# Fitting a minibinder to a cyanobacterial HEPN domain

The surface in question belongs to a HEPN domain-containing protein from Cyanobacteriota. It is mostly helical and mixes aromatic, aliphatic and charged side chains. Our binder has 64 residues. Every structure and outcome here is a model's prediction, plausible but untested by experiment.

Target: MASEQSHREQAELNQQAAQDLRDTKPDWAVTMCFYSALHWVEFYAKTHGCDNLGQQYPGRSLHESRTQYVDDLARDLGNRALRKAYEELERTSKKSRYLQNINTNSREFFNKQKKEVNKSFENLRIITQLLS

Starting binder: MFSESDEELLEELESFLERFGPVSEETREKAFEAYKAAKEKNGGDDDIAESAVLDEIVQAAKKQ

The two are predicted to dock like this:
């Protein structure tokens, strides 16, 4: 299993990559924002008693287990912004990665949707503030 | 439980790579090694493995 420190470092690298790509490859940037948040979730879980999310939520995919962990954590912290930020980051990344609910290529879509790119960075900031 | 064969991993990687445009054979080979290594370290986690692949694609683009 990758260590919590490895996940923290990866989250920081992905955040920097997102910033570097923001203006030239915004589709890659929003994807990097999601991957950064994903690694922050893994970091937080490993530092708070959950070393393996797949074992904590048996019968679910690792993706679903991580989503459930975020839902449970948001409830425990009384912070709905956490759940919303992670959910929006994931949904926006799927537009870039899988072209879900868009009718163009991802580069063209995100070059036109600057508010959605900006929202990904704001949501990553929320994740980082709560889980770092 | 079951280890995925290199052939199954390559099919998964090719599907993911299609979303980012053509890559050189060198980049594809590095991405495969990163994908495989990340899956082995993280219980087969596709999201973490895809994260490692995008890192390789970004590094390759910087060299261009």

Each mutant is made from the best design so far, the reference, and compared with it. Residues are the binder's unless marked as the target's.

## The third helix

Q: The starting design has no reliable pose, so D47 has no known partners. Would D47->L mature affinity?

A: No, it erodes predicted affinity. The mutant also lacks a reliable pose, so contacts cannot tell us why.

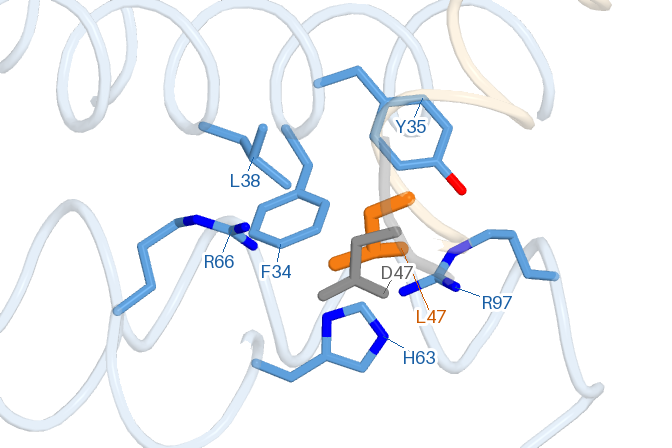
D47->L near target Y35, L38, R66 and R97, with the old side chain gray, the new one orange and target residues blue. Dashes in these pictures mark polar contacts in a single prediction; a bond that most other predictions lack is treated as absent in the text.

Q: A52 likewise has no known partners. Where does A52->I land relative to the reference?

A: Far above it in the predictions, and it becomes the reference. The binder now has a defined pose, with I52 against target Q10. The larger, branched side chain may supply packing that alanine cannot.

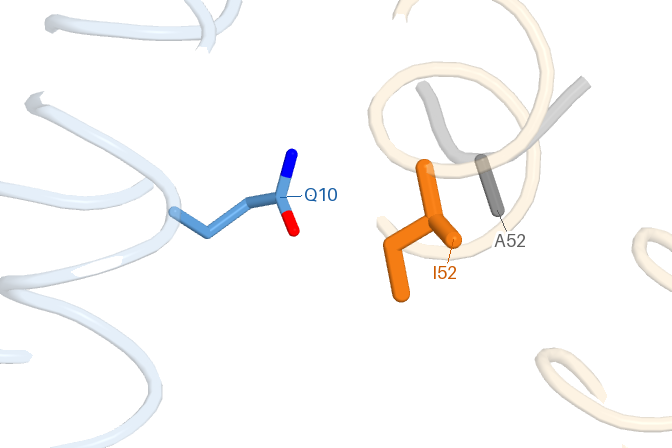
A52->I beside target Q10.

## The first helix

Q: R19 hydrogen-bonds to target S106 and the backbone of target S96 and R97, while its own backbone bonds to target R107. If we can only afford improvements, does R19->L qualify?

A: It doesn't; predicted binding drops sharply. L19 merely rests on target R97, and F16 loses contacts with target W28, T31 and R97. Leucine's side chain cannot hydrogen-bond, which probably matters in this polar patch.

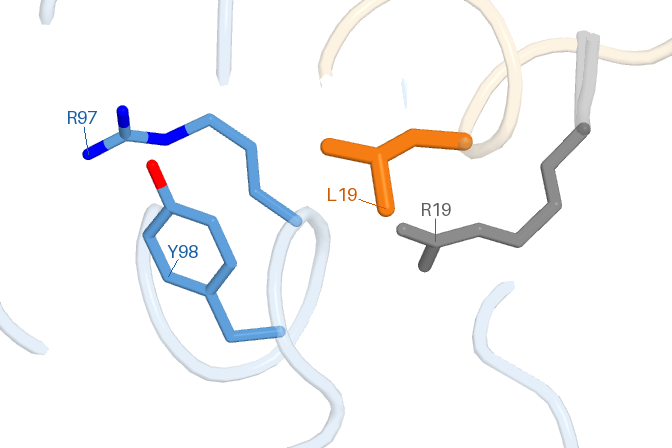
R19->L near target R97 and Y98, with the old binder laid onto the new pose.

Q: F20 lies against target L21, K25 and W28, with a backbone hydrogen bond to that lysine. Which binds more strongly, F20->S or the reference?

A: The reference, by a wide predicted margin. S20 still touches target W28 and hydrogen-bonds to it and target R107, but leaves target L21 and K25. Those bonds apparently cannot replace a broad aromatic face.

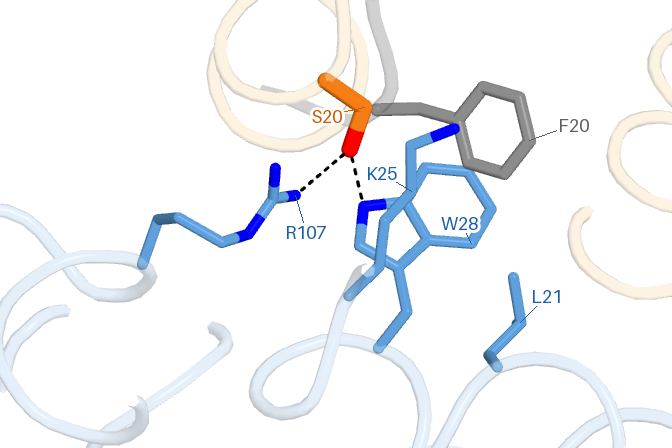
F20->S among target L21, K25, W28 and R107.

## The third helix and the loop before it

Q: D55 only grazes target Q10, L13, N14, A17 and M32. Would D55->T count as affinity maturation?

A: No, modelled affinity falls. T55 hydrogen-bonds to target Q10 and N14 and presses on target L13, while F16 loses contacts. Perhaps a beta-branched residue fits poorly here, though the contacts leave the cause unclear.

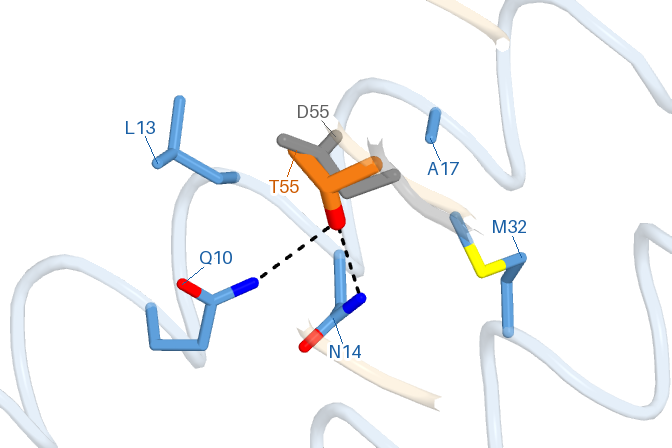
D55->T facing target Q10, L13, N14, A17 and M32.

Q: Loop residue G44 brushes target L62, and I57 sits against target W28. Where does G44->K with I57->L land?

A: Far below the reference, as computed. Neither new residue keeps a steady hold on the target. The loop may need glycine's flexibility, or the tryptophan may prefer isoleucine's shape; this pair cannot separate the two.

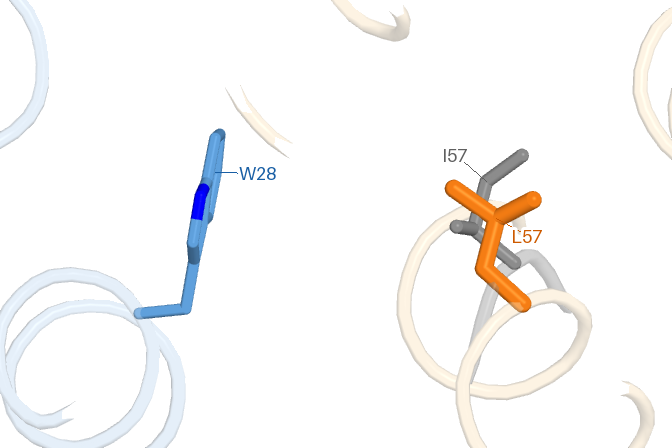
I57->L beside target W28.

Q: N42, in the loop, skims target A2 and L62, and D55 still makes its glancing contacts. Is N42->H with D55->A worth a place in our budget?

A: It is; predicted binding goes up, and both edits enter the reference. H42 has no lasting target contact, and A55 lightly touches target Q10, N14 and M32. R19 now packs against target Q100 and V58 against target L21, although F16 loses contacts with target W28 and T31. Removing a charge beside a partly nonpolar surface may help, but neither edit can take the credit alone.

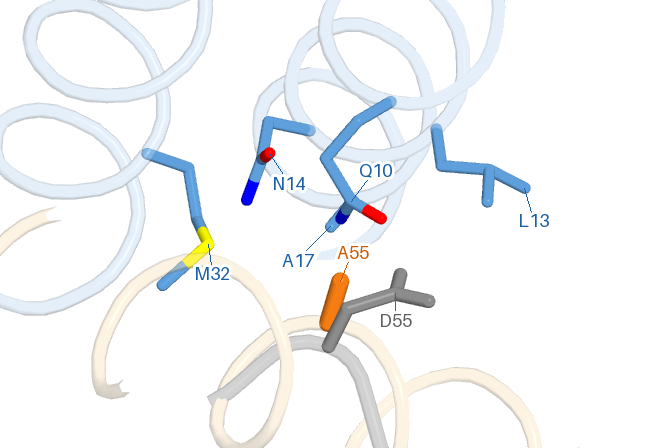
D55->A facing target Q10, N14 and M32.

## The first helix and the acidic start of the third

Q: L10 has no steady target partner. D47 lies against target Y35 and L38 and forms salt bridges with target R66 and R97. How does L10->D with D47->L rank against the reference?

A: The reference is predicted to bind far more strongly. D10 finds no partner. L47 packs against target F34, Y35, L38 and H63 but cannot pair with the arginines. Lost charge pairing may contribute, as may an aspartate unsettling the first helix.

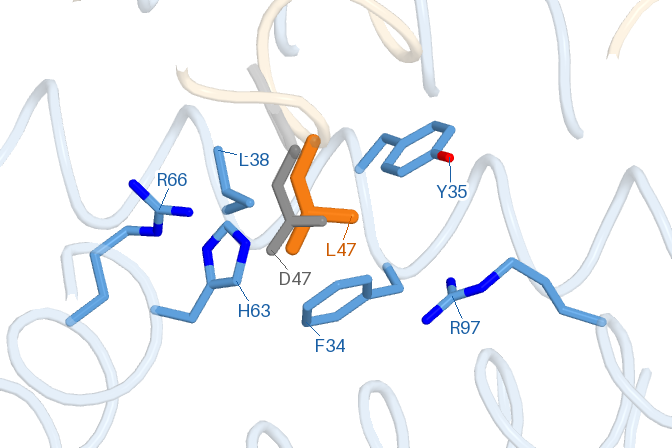
D47->L among target F34, Y35, L38, H63, R66 and R97.

Q: L13 makes no regular contact with the target, while D47 holds its salt bridges. Would L13->A with D47->L mature affinity?

A: No, computed affinity erodes badly. A13 stays off the target, and L47 touches target L38 and H63 without salt bridges. R19, F20 and I57 also lose packing, suggesting a disturbance that spreads across the interface.

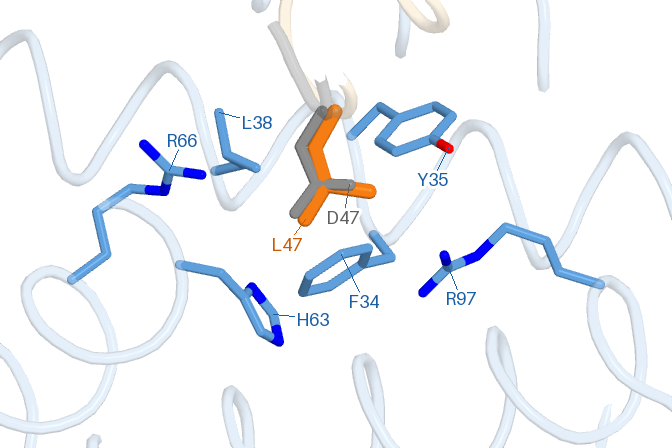
D47->L near target L38, H63, R66 and R97.

Q: Now take L13->A alone, at that same position away from the target. Where does it land?

A: Far below the reference in the model. A13 has no steady contact, yet I57 and V58 slip off target W28, and R19 stops packing on target Q100. L13 probably supports the fold that positions these residues.

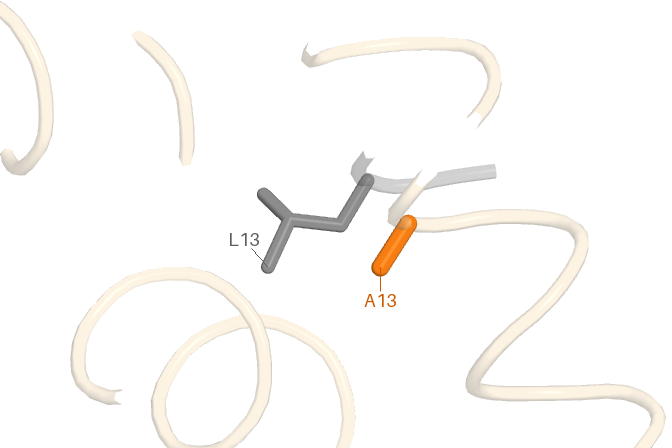
L13->A, with no target residue close enough to draw.

Q: R19 now packs on and hydrogen-bonds to target Q100, and its backbone bonds to target R107. D47 pairs with target R66 and R97. Does R19->L with D47->L earn a place?

A: It doesn't; expected binding falls steeply. L19 moves to target K25 and W28, while F20, I57 and V58 lose their packing on that tryptophan. L47 meets target F34, L38 and H63. Greasy contacts seem a poor exchange for the polar ones at these positions.

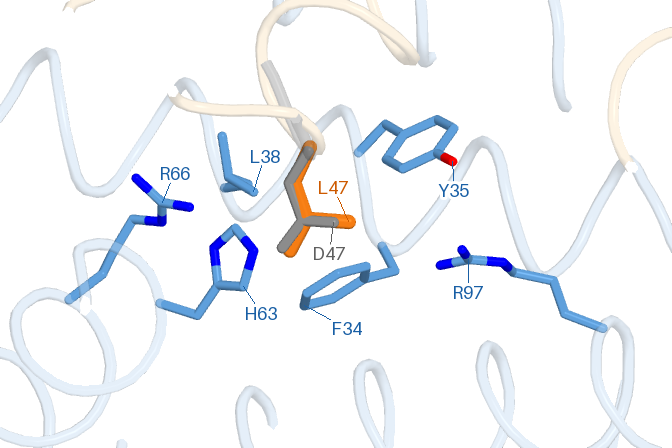
D47->L among target F34, L38, H63, R66 and R97.

Q: D46, unlike its salt-bridged neighbour D47, has no steady target contact. Which is stronger, D46->T with D47->L or the reference?

A: The reference is predicted to be stronger. T46 finds no partner, and L47 lies against target Y35, L38 and H63. The missing salt bridges are again a plausible cause, though the edits are not separated.

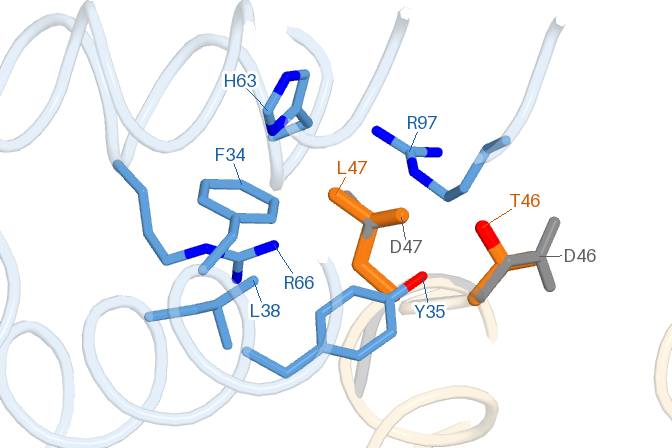
D46->T and D47->L near target Y35, L38, H63, R66 and R97.

## The margins of the interface and the first helix

Q: Neither D46 nor the terminal Q64 holds on to the target. Would D46->T with Q64->E be an affinity-maturing change?

A: No, predicted affinity falls a long way. Neither replacement engages the target, but I57 and V58 leave target W28, and R19 loses its backbone bond to target R107. The contacts do not explain how either edit causes this.

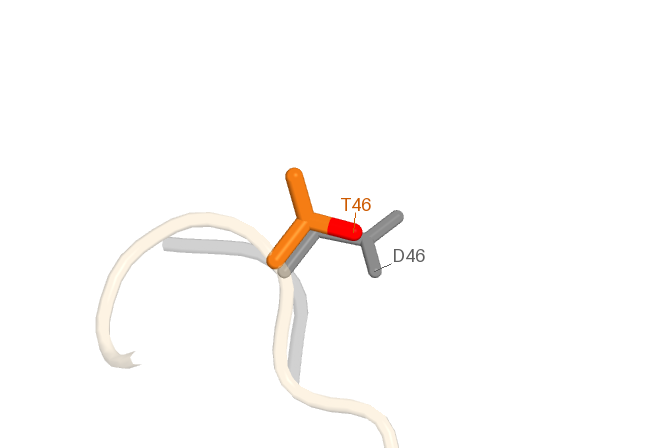
D46->T, with no target residue near enough to show.

Q: G44 just brushes target L62. Where does G44->M land on its own?

A: Far below the reference, by prediction. M44 makes no steady contact, and packing on target W28 and Q100 thins. Glycine allows backbone angles that other residues resist, so this loop may depend on it, which also fits the lysine mutant.

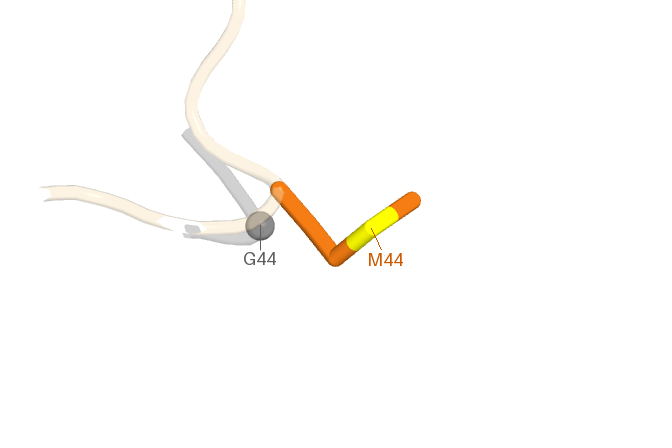
G44->M, with no target residue within drawing range.

Q: F2, at the binder's N-terminus, has no stable target contact. Should our budget cover F2->V?

A: No; predicted binding is about flat, and the reference stays. V2 also lies off the target. F20 gains a backbone hydrogen bond to target K25, while D47 loses its salt bridge to target R97. This end seems to tolerate a smaller side chain.

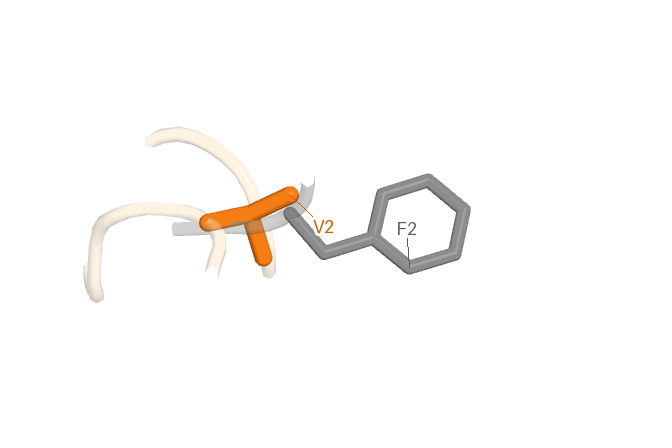
F2->V, with no target residue nearby to draw.

Q: R19 engages target Q100 and R107, and G44 grazes target L62. How does R19->K with G44->L rank against the reference?

A: The reference is far stronger in the model. K19 keeps the backbone bond to target R107 but trades target Q100 for target W28 and the backbone of target R97. L44 still only grazes target L62. Lysine lacks arginine's broad hydrogen-bonding group, but losing the glycine could explain the fall by itself.

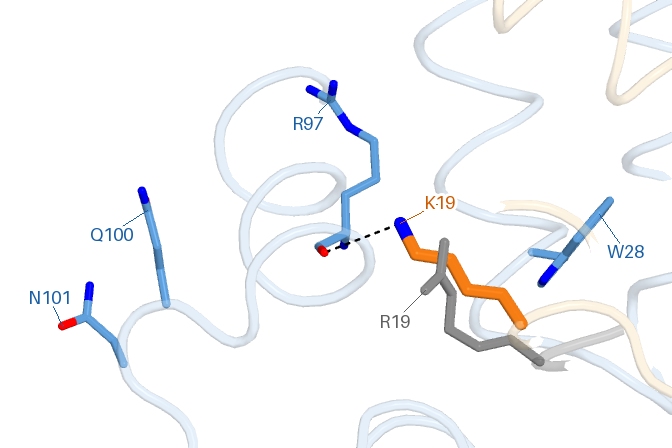
R19->K near target W28, R97, Q100 and N101.

## The whole interface

The best design carries N42->H, A52->I and D55->A. It has a confidently modelled interface and is predicted to bind far better than the start.

Final binder: MFSESDEELLEELESFLERFGPVSEETREKAFEAYKAAKEKHGGDDDIAESIVLAEIVQAAKKQ

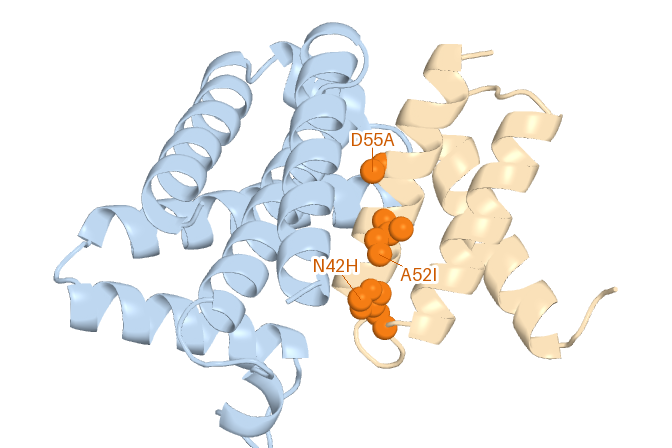
The final complex, target pale blue and binder pale orange, with side chains that differ from the start as orange spheres.

The predictions favor nonpolar cover around target W28, supplied by F20, L54, I57 and V58, and isoleucine at 52 against target Q10. They favor arginine at 19 for target Q100, and acids at 45 and 47, with D45 pairing with target R66 and D47 with target R66 and R97. I48, E50 and S51 cover the patch around target Y35 and H39, and K62 pairs with target D20, though no mutant tests these. Alanine suits position 55, at least alongside H42.

The predictions argue against leucine at 19 or 47, serine at 20 and threonine at 55, even where these make new contacts. They also favor keeping L13 and G44, which hardly meet the target but probably hold the binder in shape.